# An antibody Fv against an ESAT-6-like protein

The starting design was an antibody Fv that sat across the helices of an ESAT-6-like protein from Novacetimonas. All structures and binding effects here were computed rather than measured, and may be mistaken.

Target: MIDTTALIGVLNDYDAALLRSREAIQAAFEQLEQSWTMFATVYSGQAAEQFADMFNASVLKMRECNEAMDAIQKALQVRIEVLTRLDTAGAGI

Starting Fv: VH: QVQLVQSGGEVKKPGASVKVSCKASGYTFTGYAISWVRQAPGQGLEWMGWIKPRNGNTNYEQKFQGRVTMTTDTSTGTAYMELRSLTSDDTAVYYCARPMWLGPLAPYFYFFEVWGQGTTVTVSS VL: DIQLTQSPDSLAVSLGERATINCKSSQSLFYEPRHINDLAWYQQKPGQPPKLLIYWGSYRESGVPDRFSGSGSGTDFTLTISSLQAEDVAVYYCQQAYNAPVTFGGGTKVDIK

Predicted complex (target, then binder):
Amino acid sequence: MIDTTALIGVLNDYDAALLRSREAIQAAFEQLEQSWTMFATVYSGQAAEQFADMFNASVLKMRECNEAMDAIQKALQVRIEVLTRLDTAGAGI
Amino acid sequence: QVQLVQSGGEVKKPGASVKVSCKASGYTFTGYAISWVRQAPGQGLEWMGWIKPRNGNTNYEQKFQGRVTMTTDTSTGTAYMELRSLTSDDTAVYYCARPMWLGPLAPYFYFFEVWGQGTTVTVSS
Amino acid sequence: DIQLTQSPDSLAVSLGERATINCKSSQSLFYEPRHINDLAWYQQKPGQPPKLLIYWGSYRESGVPDRFSGSGSGTDFTLTISSLQAEDVAVYYCQQAYNAPVTFGGGTKVDIK
Repeated sequence: MIDTTALIGVLNDYDAALLRSREAIQAAFEQLEQSWTMFATVYSGQAAEQFADMFNASVLKMRECNEAMDAIQKALQVRIEVLTRLDTAGAGI
Repeated sequence: QVQLVQSGGEVKKPGASVKVSCKASGYTFTGYAISWVRQAPGQGLEWMGWIKPRNGNTNYEQKFQGRVTMTTDTSTGTAYMELRSLTSDDTAVYYCARPMWLGPLAPYFYFFEVWGQGTTVTVSS
Repeated sequence: DIQLTQSPDSLAVSLGERATINCKSSQSLFYEPRHINDLAWYQQKPGQPPKLLIYWGSYRESGVPDRFSGSGSGTDFTLTISSLQAEDVAVYYCQQAYNAPVTFGGGTKVDIK
């Protein structure tokens, strides 16, 4: 038998961990983009164009990942809300 | 689902002010700037400025400097645009819009992926 | 400020035929470090907000039919609808995001002949 209060706590912890992980990924990708911008100021030609195309593809993949993580966080928030109502409704006789 | 829902249309007299609201949902409100764009009847699109919800910083197009105030309420996820000293030239549909994410260093005024439904403001004497 | 000039102002095209819309910028929109153009295309139907179709000059937004394509670079850009459908009747706008202030083209109205 699952304790509803304990489950709500675990889901909240998971949501918070996901948020922290998303912030770390964002910061790392920001550093990568800054480094790319510096590199692009001194490197040109056909190879540089190919690297720029690859970098832009990575941005679009990260955008897809961000959308997926938004959906996960929304689903978690909905689930927590449902369980909170059940826990409150089941508070006793 | 990402949404921007705006307040209802308004009829104003010249010299009055209007304040339009834009309620955001389905995403982290403080993670994106909000731009305001207007469209006069039968005319094109005119960018008015942006606001960053995280710190309240704004950037207004020169034409609106001194007449516009953009604000946010992060507790409700709502952006506001107030336009003062209205004239008949301010008759337009006013949109809020949010840029698409195209990297952490992308401009705050980048390409607008999400738009509110628009708020019609009519200024008549 | 960057000015965008669209042509034609209006266009009538038979159902199933190609529609071509041009956008000319007063200065280059090519951002060399990323090898991209800071130009987008929007579709706007009567009574609706604009809808993003194309970004970075030629990239199609998710959910946009592949009959829509963007091309061009620098100062000259084209939106092409390869086989016009009834639901494509709208006004189309280009937009630059190279510099603030953000500016839009004057729009091109597309109708069925």

Numbering is sequential along each chain. Binder residues are labelled heavy or light, and unlabelled residues belong to the target.

In CDR-H3, heavy Trp101 lay against Phe29, Met62 and Arg63, while heavy Pro104 and heavy Leu105 covered Glu30 and Glu33. Light Arg34 in CDR-L1 paired with Glu33, aromatics around CDR-L2 gathered on Leu60, and heavy Glu113 and light Glu61 formed salt bridges with Arg63. Each variant was built on the best design so far, called the reference, and only improvements were carried forward.

## CDR-H3 and the charges on Glu33 and Arg63

Predicted binding after heavy Leu102Pro + heavy Leu105Arg + light Arg34Gln + light Glu61Gln deteriorated sharply. The variant could not be placed reliably, so its contacts were unknown. Neutral glutamines cannot reproduce the old salt bridges to Glu33 and Arg63, a plausible cost, though the heavy substitutions may also have contributed.

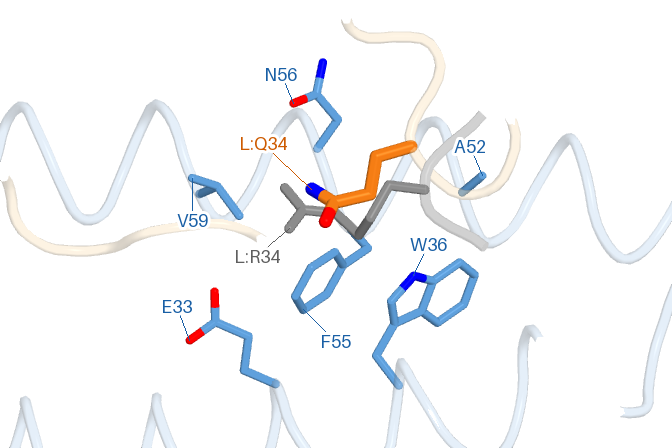
Light Arg34Gln near Glu33 and Asn56, with the old side chain gray, the new one orange and target residues blue. Dashes in these pictures mark polar contacts in a single prediction; the description keeps to bonds found in a majority of the models.

Modelled affinity following heavy Pro104Ser + heavy Leu105Pro decreased relative to the reference. Serine only grazed Gln26 and Glu33, where proline had covered Phe29, Glu30 and Glu33. The new proline kept leucine's contact with Glu30 but lost Glu33 and Gln34, including a backbone hydrogen bond to Glu33, possibly because proline has no amide hydrogen to donate.

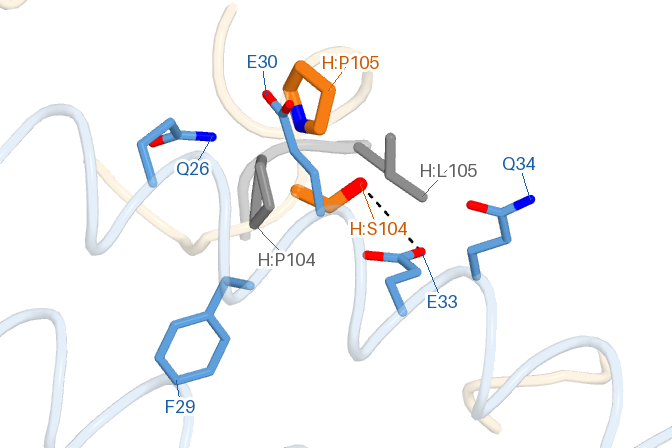
Heavy Pro104Ser + heavy Leu105Pro near Phe29, Glu30 and Glu33.

The computed result for heavy Pro104Tyr + light Tyr55Val was weaker binding. Neither new residue held a lasting contact, whereas the proline had rested on Phe29, Glu30 and Glu33 and the framework tyrosine on Leu60. Heavy Leu105 also lost its backbone bond to Glu33, suggesting that the bulky ring displaced the loop.

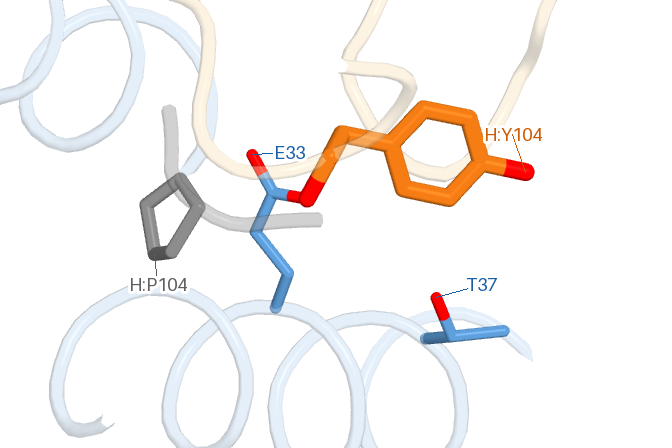
Heavy Pro104Tyr near Glu33 and Thr37, with the old binder laid onto the new pose.

So here was the deal with heavy Pro104Ser + heavy Leu105Ala + heavy Glu113Asp + light Ala100Ser: it was predicted to bind about the same. The smaller loop residues gave up packing around Glu30, aspartate preserved the Arg63 salt bridge, and light position 100 stayed off the target. New hydrogen bonds to Gln26, Asn66 and Asp70 may have compensated. The reference was unchanged.

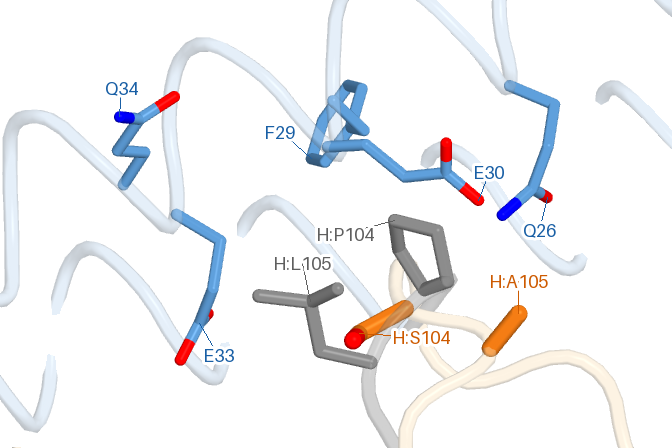
Heavy Pro104Ser + heavy Leu105Ala near Gln26, Glu30 and Glu33.

## The light-chain loops and the CDR-H3 tip

Heavy Met100Tyr + heavy Leu105Gly + light Arg34Ile + light Trp56Ser within the binding region strongly disfavored predicted binding. No dependable complex emerged. Isoleucine could not supply arginine's charge at Glu33 or its side-chain hydrogen bond to Asn56, and serine offered little to replace tryptophan against Leu60, but the blame could not be divided.

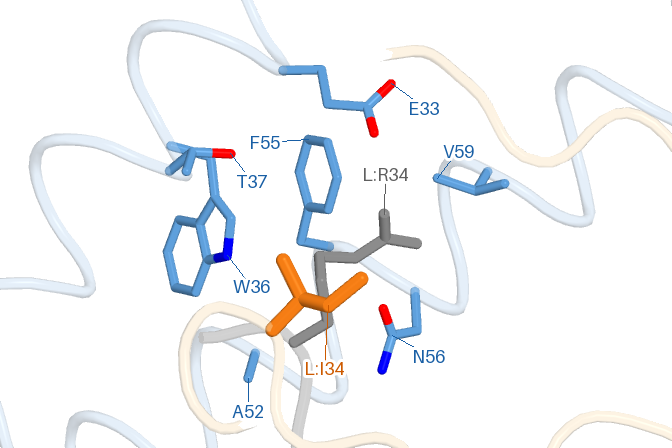
Light Arg34Ile near Glu33, Phe55 and Asn56, with the variant laid onto the reference pose.

Heavy Met100Ala + heavy Leu102Asp + heavy Pro104Ser + light His35Lys made modelled binding weaker. Lysine lay along Glu49 and Ala52 without a salt bridge and lost histidine's hydrogen bond to Asp53, so a positive charge near acids did not guarantee pairing. The new heavy residues engaged Arg63, Gln26 and Glu33 respectively, but heavy Trp101 came off Phe29.

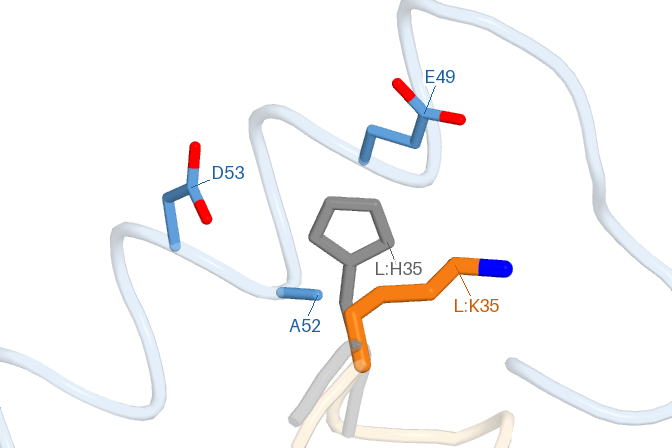
Light His35Lys near Glu49, Ala52 and Asp53.

Expected binding after heavy Lys52Arg + heavy Leu105Pro deteriorated greatly. The lysine had made no stable contact, and the variant's placement was uncertain. Proline was again a suspect, since it replaced a leucine whose backbone bonded to Glu33, although the old contacts did not explain the size of the drop.

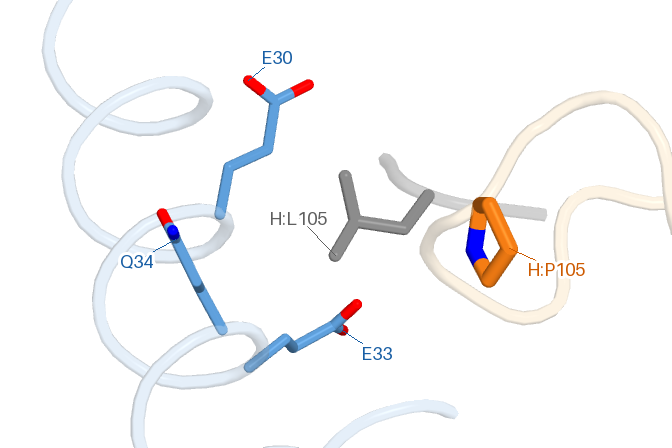
Heavy Leu105Pro near Glu30, Glu33 and Gln34.

Predicted affinity following heavy Leu105Tyr + light Tyr31Phe + light His35Asn + light Tyr59Arg fell far below the reference. Only the old contacts could be interpreted: light Tyr59 had covered Leu60, and light His35 had bonded to Asp53. A charged arginine was probably a poor replacement beside that nonpolar leucine.

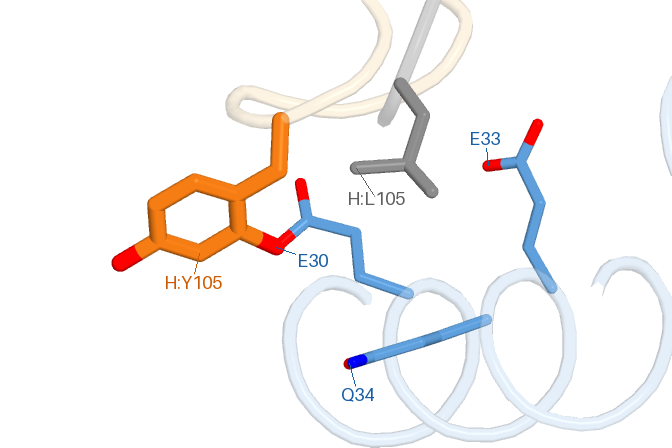
Heavy Leu105Tyr near Glu30, Glu33 and Gln34.

For heavy Gly103Leu + heavy Pro104Val + light His35Tyr + light Trp56Gln, the computation gave much weaker binding. No convincing arrangement was found. Replacing a glycine-proline pair may have reshaped the CDR-H3 turn, while the light substitutions removed the histidine at Asp53 and the broad ring against Asn56 and Leu60.

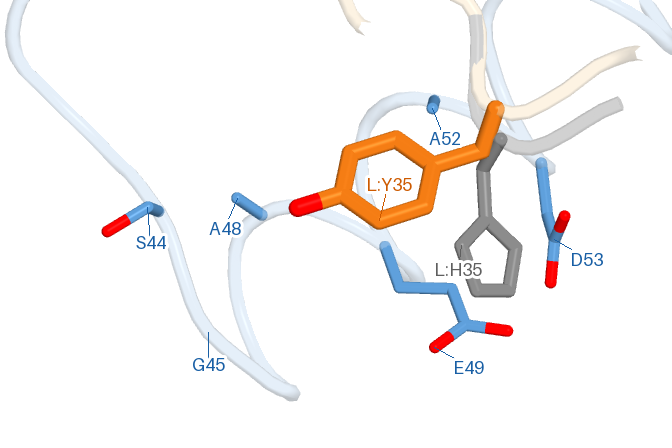
Light His35Tyr near Ser44, Glu49 and Asp53.

As for heavy Gly103Val + heavy Leu105Phe + light Tyr31His + light Pro33Leu, it was predicted to bind worse. The new leucine nestled against Trp36, Thr37 and Ala40, and phenylalanine still covered Glu30 and Glu33, but those positions lost their backbone hydrogen bonds. Heavy Trp101 and heavy Pro104 also left Phe29, suggesting that added bulk unseated the loop.

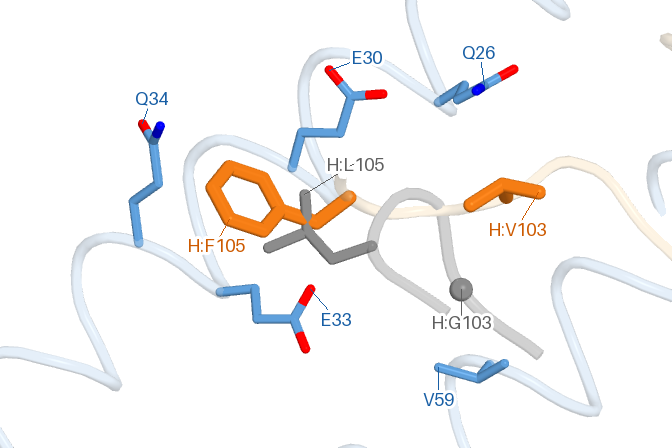
Heavy Gly103Val + heavy Leu105Phe near Gln26, Glu30 and Glu33.

Light Trp56Leu + light Tyr59Trp within CDR-L2 strongly disfavored modelled binding. Both original rings had leaned on Leu60, and the variant had no trustworthy binding geometry. Since both replacements were hydrophobic, this patch seemed to need a particular shape as well as nonpolar surface.

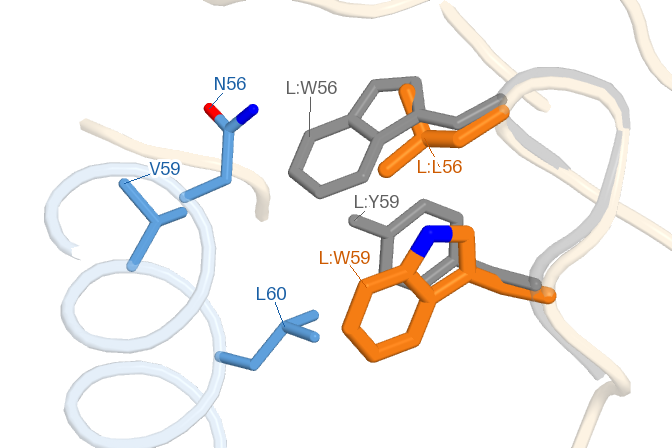
Light Trp56Leu + light Tyr59Trp near Asn56, Val59 and Leu60.

## CDR-H1 and the helix from Leu19 to Gln34

Heavy Gly31Leu + heavy Pro104Ser + heavy Phe109Arg + light Tyr31Phe made predicted binding stronger, and this variant became the reference. Where glycine had held no contact, leucine reached Leu19, Arg22 and Glu23, presumably using the nonpolar stems of the charged pair. Serine traded proline's packing for a backbone bond to Glu33. Heavy Arg109 stayed off the target, and light Phe31 only brushed Thr37. CDR-H1 also gained hydrogen bonds to Arg22 and Asp70. Leucine was a likely contributor, though it was not tested alone.

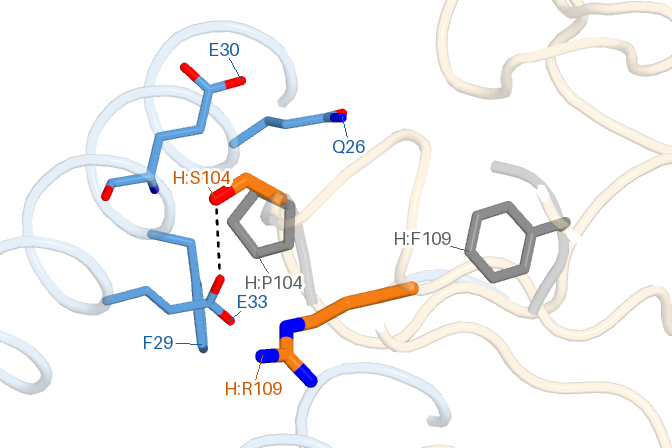
Heavy Pro104Ser + heavy Phe109Arg, shown with Phe29, Glu30 and Glu33.

Computed binding after heavy Leu31Tyr + light Phe31Tyr deteriorated. The heavy tyrosine formed hydrogen bonds to Gln26 and Asn66 but abandoned Leu19 and Glu23. The light reversion still just skimmed Thr37, which light Pro33 stopped packing against. Covering Leu19 may have been worth more than the added polar contacts.

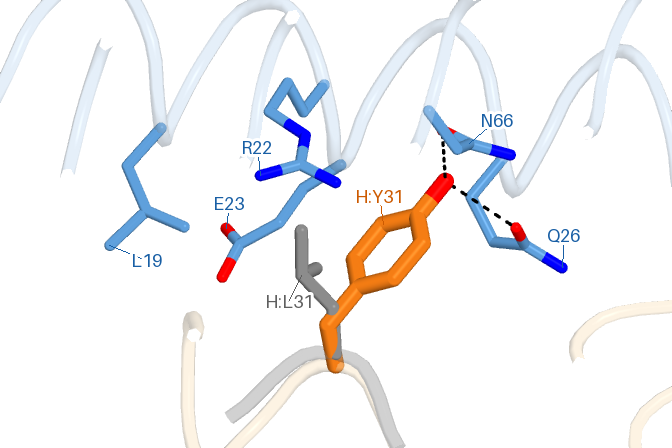
Heavy Leu31Tyr near Leu19, Arg22, Gln26 and Asn66.

Expected affinity following heavy Ser104Arg + light Arg34Tyr decreased. The new arginine paired with Glu30 but lost serine's backbone bond to Glu33. Tyrosine replaced the Glu33 salt bridge with a hydrogen bond and no longer bonded to Asn56, while heavy Leu31 slipped off Leu19. The new charge pair apparently did not repay those losses.

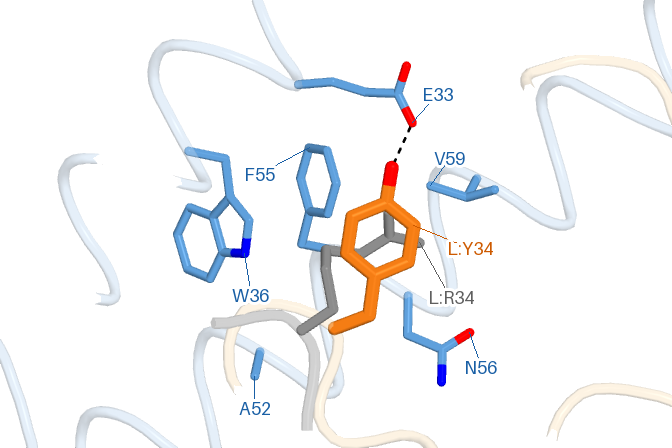
Light Arg34Tyr near Glu33, Phe55 and Asn56.

The calculation for heavy Gly103Ser + heavy Leu105Ile gave essentially unaltered binding, so the reference stood. Serine, like glycine, made only glancing contact. Isoleucine settled on Gln34 in place of leucine's packing and backbone bond at Glu33, and heavy Leu102 picked up Gln26. That backbone bond therefore appeared dispensable here.

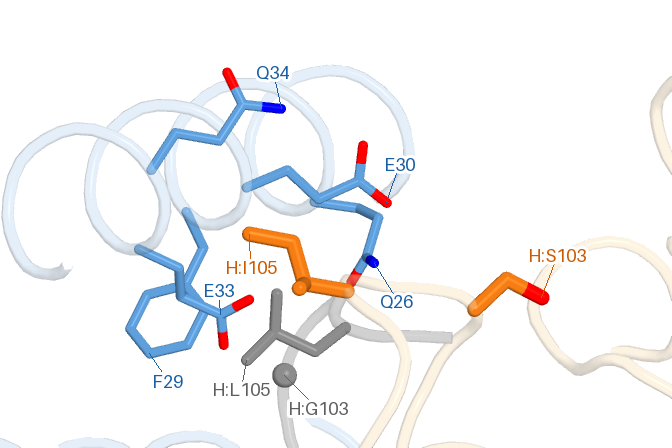
Heavy Gly103Ser + heavy Leu105Ile near Gln26, Glu33 and Gln34.

## Around Arg63, Asp70 and Arg22

The story with heavy Tyr32His + heavy Trp101Ile + light Arg34Lys + light Tyr55Glu was far worse predicted binding. Isoleucine lost tryptophan's hold on Phe29, Met62 and Arg63, and histidine dropped the Asp70 bond. Lysine kept the Glu33 salt bridge but lost the side-chain bond to Asn56. The new glutamate left Leu60 for Arg63, whose bridges to heavy Glu113 and light Glu61 disappeared, perhaps because the acids competed.

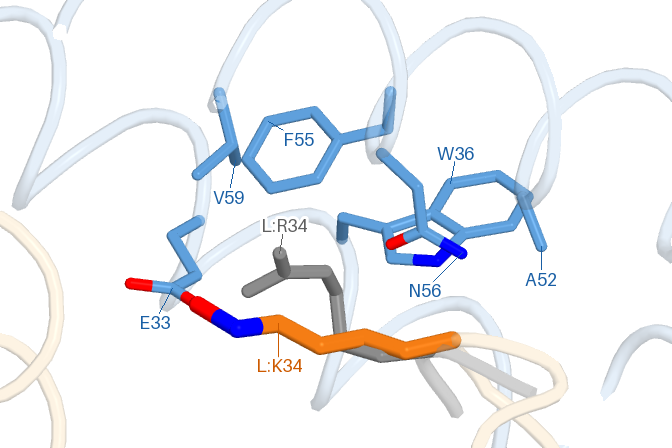
Light Arg34Lys near Glu33, Phe55 and Asn56.

Heavy Thr28Arg + heavy Leu31Ser within CDR-H1 disfavored computed binding. Arginine reached Leu19 but forfeited threonine's hydrogen bonds to Arg22 and Asp70, and its charge near Arg22 was probably repulsive. Serine retained none of leucine's packing.

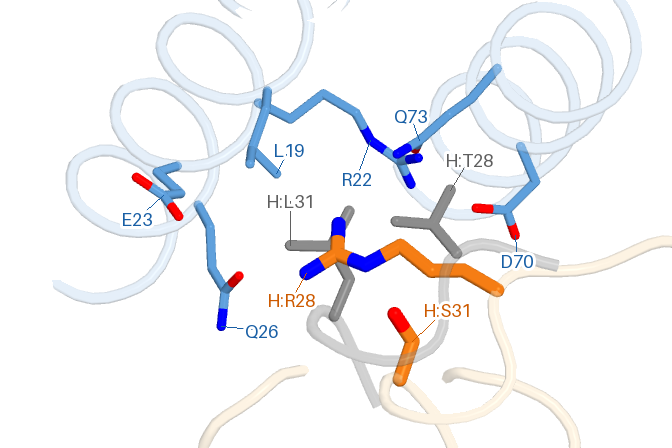
Heavy Thr28Arg + heavy Leu31Ser near Leu19, Arg22 and Asp70.

Heavy Tyr32Thr + heavy Leu102Thr made modelled binding stronger, and both substitutions were kept. Heavy Thr32 lost tyrosine's bond to Asp70, heavy Thr102 was as marginal at the interface as leucine had been, and heavy Trp101 left Arg63. Heavy Glu113 no longer sat near the like-charged Glu67, which may have helped, but the contacts did not clearly explain the gain.

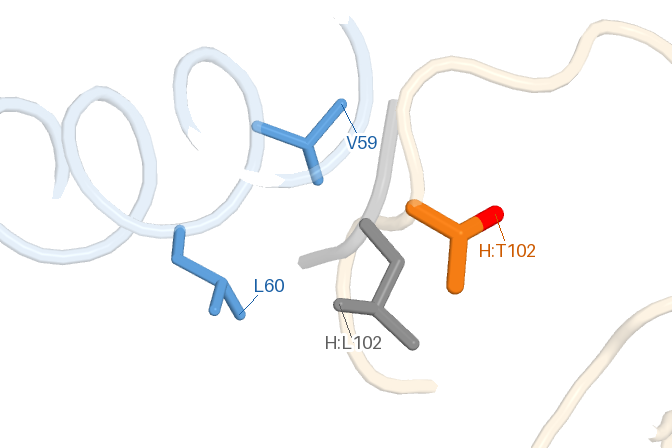
Heavy Leu102Thr near Val59 and Leu60.

## The whole interface

The best design combined heavy Gly31Leu + heavy Tyr32Thr + heavy Leu102Thr + heavy Pro104Ser + heavy Phe109Arg + light Tyr31Phe. It was predicted to bind far better than the start, with moderate confidence in its interface.

Final Fv: VH: QVQLVQSGGEVKKPGASVKVSCKASGYTFTLTAISWVRQAPGQGLEWMGWIKPRNGNTNYEQKFQGRVTMTTDTSTGTAYMELRSLTSDDTAVYYCARPMWTGSLAPYRYFFEVWGQGTTVTVSS VL: DIQLTQSPDSLAVSLGERATINCKSSQSLFFEPRHINDLAWYQQKPGQPPKLLIYWGSYRESGVPDRFSGSGSGTDFTLTISSLQAEDVAVYYCQQAYNAPVTFGGGTKVDIK

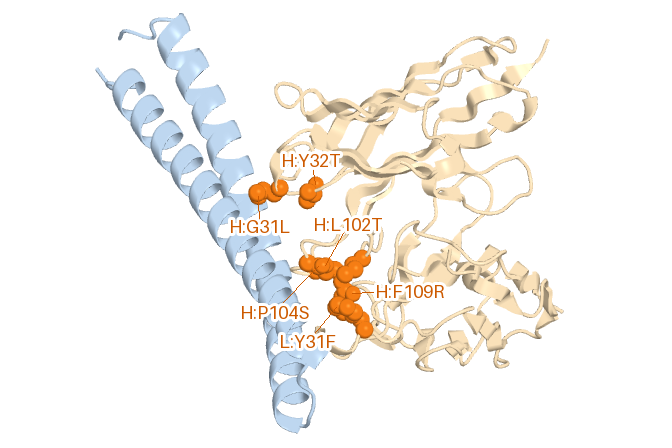
The final complex, with the target pale blue, the binder pale orange and side chains that differ from the start as orange spheres.

Substitutions always came in groups, so preferences at single positions remained inferences. On the light chain, the predictions favored Arg34 to engage the target's Glu33 and Asn56, light His35 to bond with Asp53, and the rings of light Tyr55, light Trp56 and light Tyr59 around Leu60. Acids at light 61 and heavy 113 suited Arg63.

They also favored the large aromatic heavy Trp101 over Phe29 and Met62, aliphatic heavy Leu31 against Leu19, and small hydrogen-bonding residues at heavy 28 and heavy 104, facing Asp70 and Glu33. Heavy 105 appeared to tolerate alanine or isoleucine as well as leucine.

The predictions argued against proline or aromatics at heavy 105, bulk at heavy 103 or 104, positive charge beside Arg22, another acid crowding Arg63, and replacing the rings on Leu60.